Researcher: The site on this target, a DUF6950 domain-containing protein, mixes nonpolar side chains with exposed backbone and charged groups. A binder has to cover the greasy parts while compensating any polar group it takes away from water. We start from a helical minibinder of 68 residues.

Target sequence: MTLHDFLALPHRFRWGGMGGDDCTTFCGTWLQESVGVDPAEEYRGTYSTAKGAHDILTRAGGVVAFVAAALEPMGFKRVQHPQDGDVGVVRAPAGLDGETKEVCAIRFGPLWALLAPSGVIAKKLHHVAAWRAPDGDLNV

Starting binder sequence: MTYEEAKAEIRALLRKRFGDEAPYYWYVVKGMILADSPVQLDPEVAKRLTPEEQDRLRELVRAAKAAR

The two are predicted to dock like this:
């Protein structure tokens, strides 16, 4: 399945990533489709609220630390220049007054695609980190 | 106008100005349609449009918001 085909699917927002996805498990679902492994599998259904998701990310030391701990042991490499389909952490607007928060997203041409409560969208955003799957087998 | 009619006109406008990149920018406009706020054009789309095209896009986004 191409990234374009994946993004066009009727993605449903659900905290906890059961019967749908949230902003983080969305990237896990893409990796299941693209490289055959869901790094979010152990977290699905263990929380059902925004606070539950936030508590997991806070315990890990933030979104970048969480994603790095999930992906790098499997053989993913940190990259400076994202390519189509890479998973990354971006700074996205968080309400009013120019505040941003770190969010998991998928590199999508010149943009970043992400799952918001309202659906799949894309924006030009600054990435904090990006990862690429290895060419060979994953360490799972 | 229906959601699908608005979407088709938006995609045609994007293809005119973005060429092969138009499919990426559909998701930027989709974000504008899905937003709870009044229509505000994303700078990455607006900067490639003439003032007339920007006005037309605002109309199409408003129509799409009303029809969804």
């Amino acid at each position: 399945m191409t990234l374009h085909d994946f993004l066009a699917l009727p993605h449903r927002f659900r905290w906890g990533g059961m019967g749908g996805d949230d902003c983080t498990t969305f990237c896990g679902t893409w990796l299941q489709e693209s490289v055959g492994v869901d790094p979010a599998e152990e977290y699905r259904g263990t929380y059902s609220t925004a606070k539950g998701a936030h508590d997991i990310l806070t315990r890990a030391g933030g979104v970048v630390a969480f994603v790095a701990a999930a992906l790098e042991p499997m053989g993913f490499k940190r990259v400076q220049h994202p390519q189509d389909g890479d998973v990354g952490v971006v700074r996205a607007p968080a309400g009013l007054d120019g505040e941003t928060k770190e969010v998991c997203a998928i590199r999508f041409g010149p943009l970043w695609a992400l799952l918001a409560p309202s659906g799949v969208i894309a924006k030009k955003l600054h990435h904090v980190a990006a990862w690429r799957a290895p060419d060979g087998d994953l360490n799972v | 106008m229906t959601y699908e009619e608005a979407k088709a006109e938006i995609r045609a406008l994007l293809r005119k100005r973005f060429g092969d990149e138009a499919p990426y920018y559909w998701y930027v406009v989709k974000g504008m349609i899905l937003a709870d706020s009044p229509v505000q054009l994303d700078p990455e789309v607006a900067k490639r449009l003439t003032p007339e095209e920007q006005d037309r896009l605002r109309e199409l986004v408003r129509a799409a918001k009303a029809a969804r």

How do they meet?

Modeller: Every structure and binding outcome we discuss is computed, and none is measured. The binder's second helix supplies Tyr24, Tyr25, Tyr27 and Val28, which cover a target surface including Leu7, Phe108, Pro110, Leu111 and Ala122. The binder's Asp42 and Glu44 form salt bridges with target Lys123 and Lys124, respectively. Each variant is made from the best binder so far, the baseline, and compared with it.

Researcher: What does Tyr27→Met + Val28→Ile + Lys30→Arg do in the second helix?

Modeller: It ranks far lower. In the baseline, Tyr27 lies against target Leu7, Phe108 and Val120 through Ala122, Val28 meets target Ala122, and Lys30 hydrogen-bonds to the backbone of target Val120. The variant cannot be placed reliably on the target. Losing the aromatic ring may matter, but the substitutions cannot be judged separately.

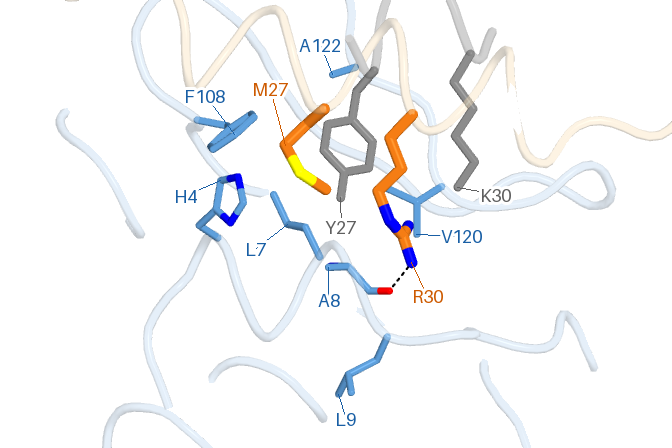
Tyr27→Met and Lys30→Arg near target Leu7, Phe108 and Val120, with old side chains gray, new ones orange and target residues blue. In every panel, a dashed line is a polar contact in that particular model; the text goes by what most predictions agree on, which may be fewer bonds.

Researcher: And the aromatic exchanges Tyr25→Phe + Tyr27→Trp?

Modeller: That variant is expected to be a much weaker binder. Tyr25 normally rests on target Pro110 and Leu111, while Tyr27 hydrogen-bonds to the backbone of target Ala8. No dependable complex emerges after the change. Tryptophan might be too bulky at position 27, though this pair doesn't isolate it.

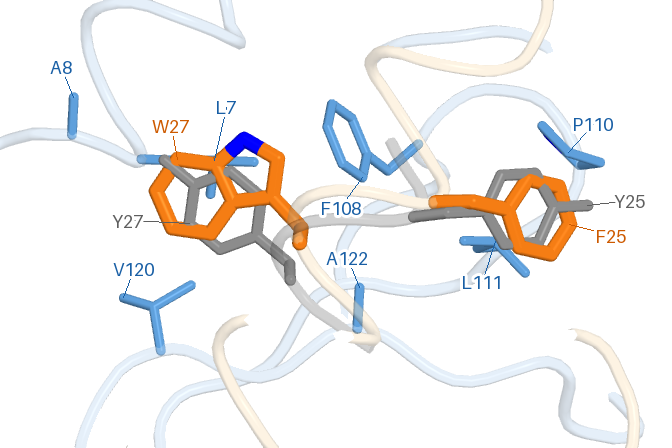
Tyr25→Phe + Tyr27→Trp beside target Leu7, Phe108, Pro110 and Leu111.

Researcher: What about Glu44→Gln, in the third helix?

Modeller: It ranks far below the baseline. Glutamine keeps roughly the shape of glutamate but lacks the charge for the salt bridge to target Lys124. That loss is a plausible cause, although the variant's bound position is too uncertain to show new contacts.

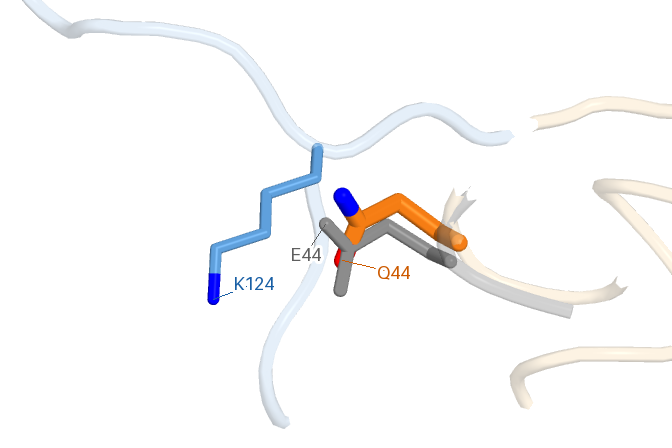
Glu44→Gln beside target Lys124.

Researcher: How does Lys30→Leu fare?

Modeller: Much weaker binding is expected. Leucine's side chain cannot donate lysine's hydrogen bond to the backbone of target Val120, and the binder finds no convincing placement. This baseline may depend on that bond, or on lysine's charge.

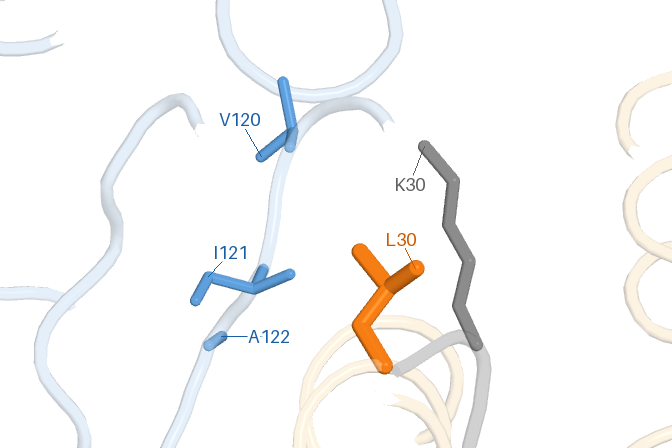
Lys30→Leu near target Val120, Ile121 and Ala122.

Researcher: What happens with Tyr27→Phe + Leu34→Asn?

Modeller: It ranks higher and becomes the baseline. Phe27 sits against target His4, Leu7, Ala8 and Phe108, giving up the hydrogen bonds to the target backbone at Ala8 and Ala122. Asn34 only grazes target Ser118, where leucine made fuller contact. Tyr24 also leaves target His4, and Lys30 loses its bond to target Val120, so that bond is dispensable here. A ring without a hydroxyl may suit this largely nonpolar patch, but either substitution could supply the gain.

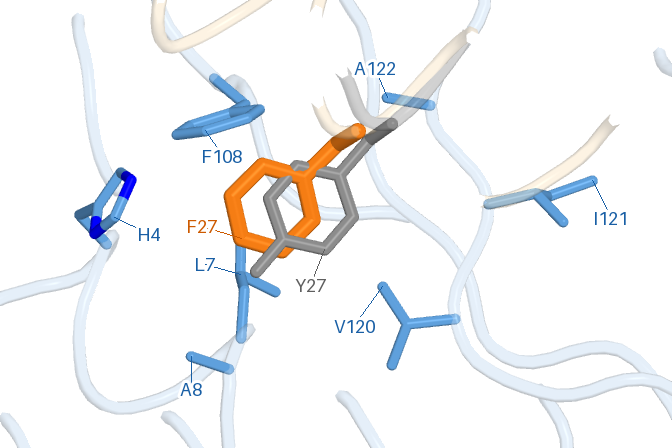
Tyr27→Phe among target His4, Leu7, Ala8 and Phe108.

Researcher: And Pro23→Lys, early in the second helix?

Modeller: This is expected to be a stronger binder, so it is carried forward. Both residues merely brush target His4 and Phe108, leaving the gain unexplained by contacts. A change in backbone flexibility or surface charge could contribute.

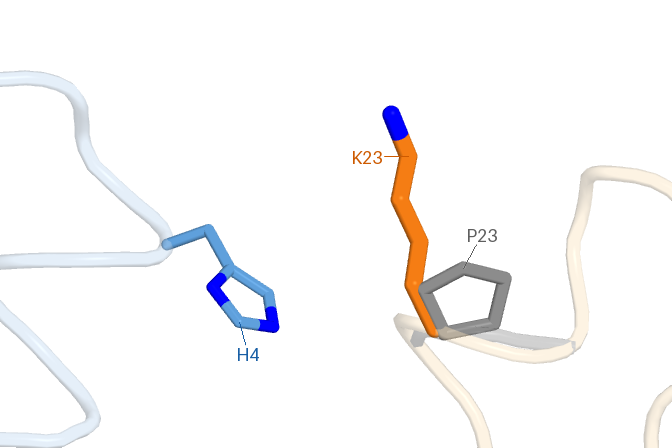
Pro23→Lys near target His4.

Researcher: What comes of Phe27→Tyr + Arg58→Gln?

Modeller: The pair ranks lower. Tyr27 recovers the backbone-to-backbone hydrogen bond with target Ala122 but loses phenylalanine's contact with target His4 and Ala8. Position 58, in the binder's fourth helix, has no lasting contact either way. I suspect the hydroxyl shifts the ring unfavorably, though Gln58 cannot be ruled out.

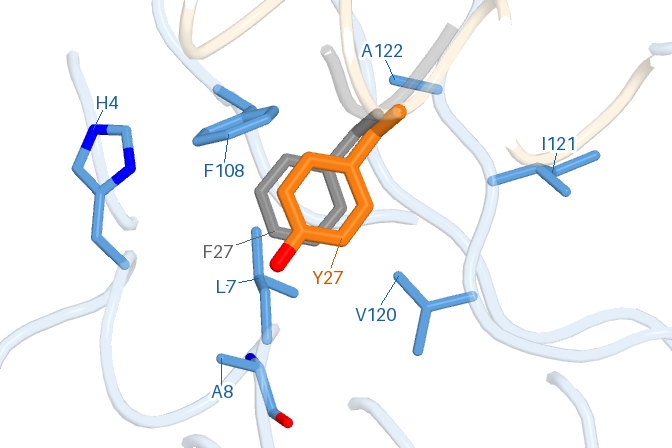
Phe27→Tyr with target His4, Ala8, Phe108 and Ala122.

Researcher: How about Arg11→Leu + Tyr25→Trp + Met32→Glu?

Modeller: It ranks higher, and all three enter the baseline. Trp25 leans on target Leu111, whereas tyrosine also met Pro110. Binder positions 11 and 32, in the first and second helices, don't consistently reach the target before or after. Phe27 loses a contact it had acquired with target Val120, and the binder's Lys47 no longer sits near target Lys124. The broader ring or reduced charge repulsion may help, but no single substitution earns the credit.

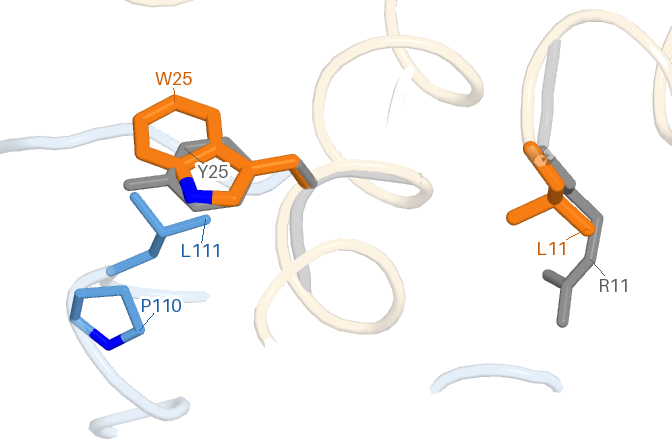
Tyr25→Trp and Arg11→Leu, with target Pro110 and Leu111.

Researcher: Where does Glu21→Leu + Asn34→Leu land?

Modeller: It ranks much lower. Binder loop position 21 loses its faint touch on target Pro110, while Leu34 regains contact with target Ser118 and Phe27 with target Val120. Added contact evidently doesn't guarantee improvement. Leaving nonpolar side chains partly exposed to water may be the cost.

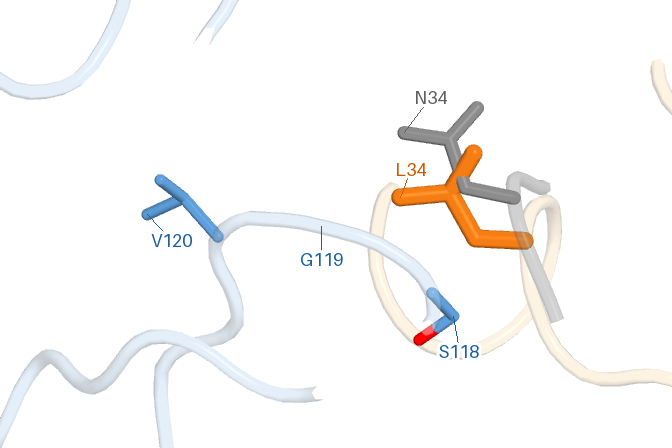
Asn34→Leu near target Ser118, Gly119 and Val120.

Researcher: What is predicted for Lys23→Glu + Gly31→Lys + Glu44→Tyr?

Modeller: It is expected to be a far weaker binder. Glu23 drifts from target His4 and Phe108, Lys31 only skims target Val120, as glycine did, and Phe27 loses target Ala8. Yet Tyr44 gains a hydrogen bond to target Lys124, Tyr24 gains one to target Asp84, and Glu21 and Trp25 add contacts. This mixed picture doesn't explain the drop, though removing the acid beside target Lys124 may contribute.

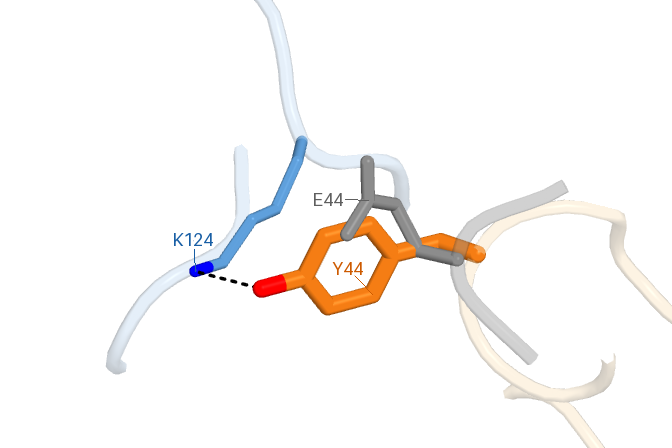
Glu44→Tyr beside target Lys124.

Researcher: And Tyr24→Phe + Val28→Arg?

Modeller: That ranks far lower. Baseline Tyr24 covers target Phe108, Gly109 and Pro110, and Val28 fits against target Ala122. The variant has no trustworthy bound arrangement. A long, charged arginine seems ill suited to valine's small nonpolar contact, but the missing hydroxyl could also matter.

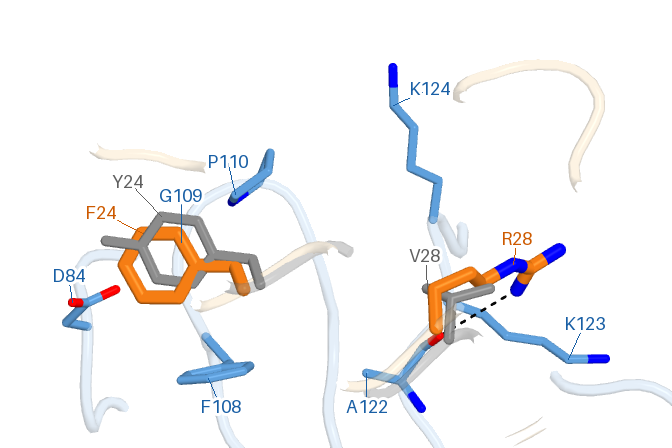
Tyr24→Phe + Val28→Arg near target Asp84, Phe108, Pro110 and Ala122.

Researcher: What does the charge reversal Lys30→Glu do?

Modeller: A much weaker binder is expected. In this baseline Lys30 only lightly meets target Leu7 and Ala8, and glutamate loses even that. So small a contact change hardly explains the result. Since leucine also fared poorly here, the positive charge may be useful.

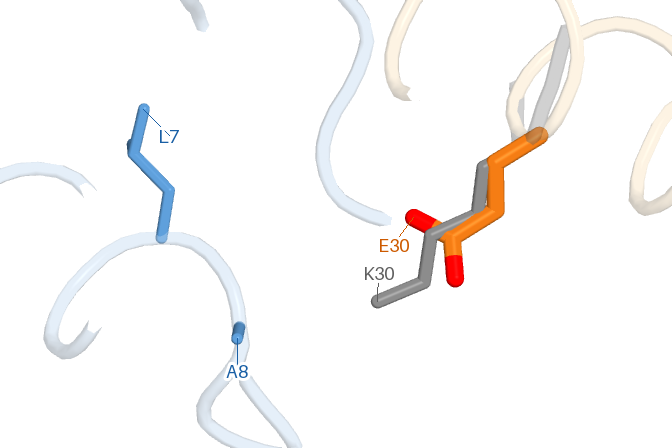
Lys30→Glu near target Leu7 and Ala8.

Researcher: How does Phe27→His compare?

Modeller: It ranks far lower. Phenylalanine's seat among target His4, Leu7, Ala8 and Phe108 gives way to an unresolved binding position. Histidine is aromatic but smaller and more polar, which suggests that this patch needs a hydrophobic ring.

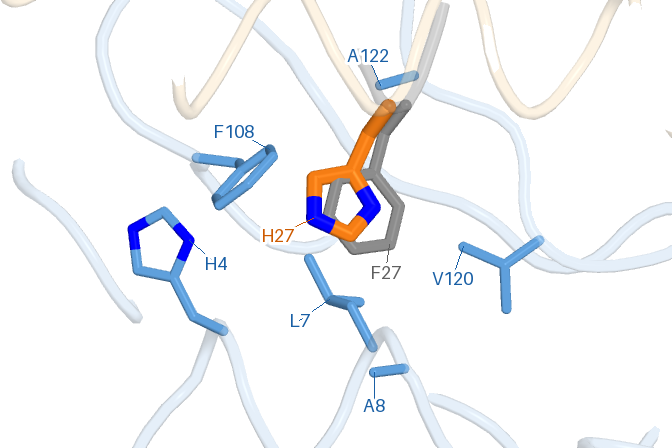
Phe27→His among target His4, Leu7, Ala8 and Phe108.

Researcher: And Glu21→Asn, in the loop?

Modeller: It is expected to be a weaker binder. The glancing contact with target Pro110 disappears, which is little to go on. Glutamate's charge may help, either within the binder or at a distance from the target.

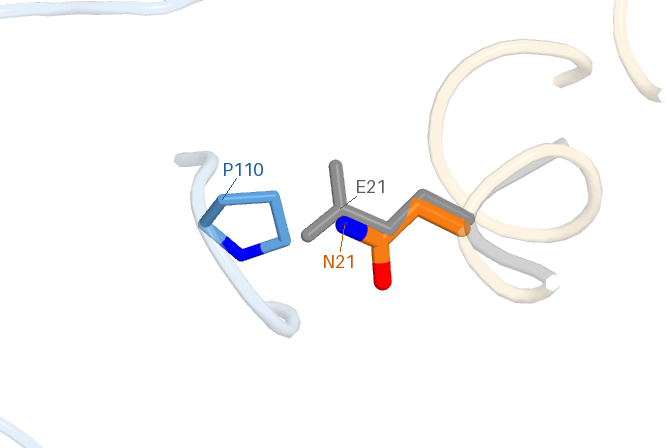
Glu21→Asn near target Pro110.

Researcher: What about Tyr24→Leu + Asn34→Asp + Glu44→Asp?

Modeller: The combination ranks much lower. Leu24 keeps target Phe108 but trades Gly109 and Pro110 for Leu111. Asp34 gains a hydrogen bond to target Ser118, and Asp44 forms a salt bridge with target Lys124, which Glu44 by now only rests against. Lys23 settles onto target His4, while Phe27 moves from target His4 and Ala8 toward Val120 and Ala122, and Asp42 loses its salt bridge to target Lys123. The new polar bonds apparently don't repay that rearrangement.

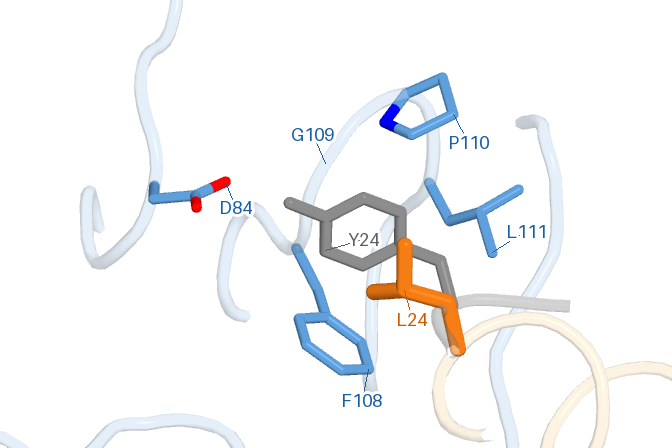
Tyr24→Leu beside target Phe108, Gly109, Pro110 and Leu111.

Researcher: How does Glu21→Lys + Glu44→Asp do?

Modeller: It ranks lower. Lys21 loses the light touch on target Pro110, and the shorter Asp44 still lies against target Lys124. The binder's Lys47 again approaches that lysine, so repulsion may contribute, as may losing the acid at position 21.

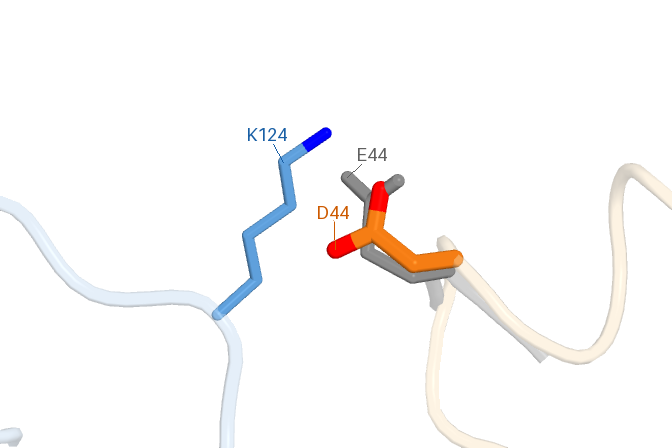
Glu44→Asp beside target Lys124.

Researcher: Which design is best overall?

Modeller: The one carrying Arg11→Leu + Pro23→Lys + Tyr25→Trp + Tyr27→Phe + Met32→Glu + Leu34→Asn. It ranks far higher than the start, and its interface is predicted with confidence.

Final binder sequence: MTYEEAKAEILALLRKRFGDEAKYWWFVVKGEINADSPVQLDPEVAKRLTPEEQDRLRELVRAAKAAR

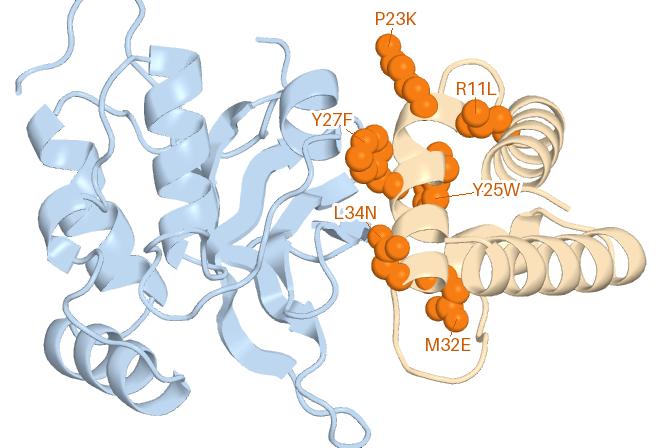
The whole final complex, with the target pale blue, the binder pale orange and side chains that differ from the start as orange spheres.

Researcher: So what does this target want from a binder?

Modeller: The predictions favor an aromatic, largely nonpolar helix face. Phe27 meets target His4, Leu7, Ala8 and Phe108, Tyr24 covers target Phe108 through Pro110, Trp25 rests on target Leu111, and compact Val28 meets target Ala122. Alongside that face, they favor acids, with Asp42 at target Lys123 and Glu44 at target Lys124. At the binder's rim they prefer Glu21, Lys23 and Lys30, despite scant contact. The support for Tyr24, Trp25, Val28 and polar Asn34 comes only from combined substitutions, and Asp42 is never varied.

They argue against histidine at binder position 27, leucine or glutamate at 30, and removing the negative charge at 21 or 44. Less directly, they disfavor methionine, tryptophan or tyrosine at 27, a long charged side chain at 28, and extra hydrogen bonds that come with a shift in Phe27's contacts.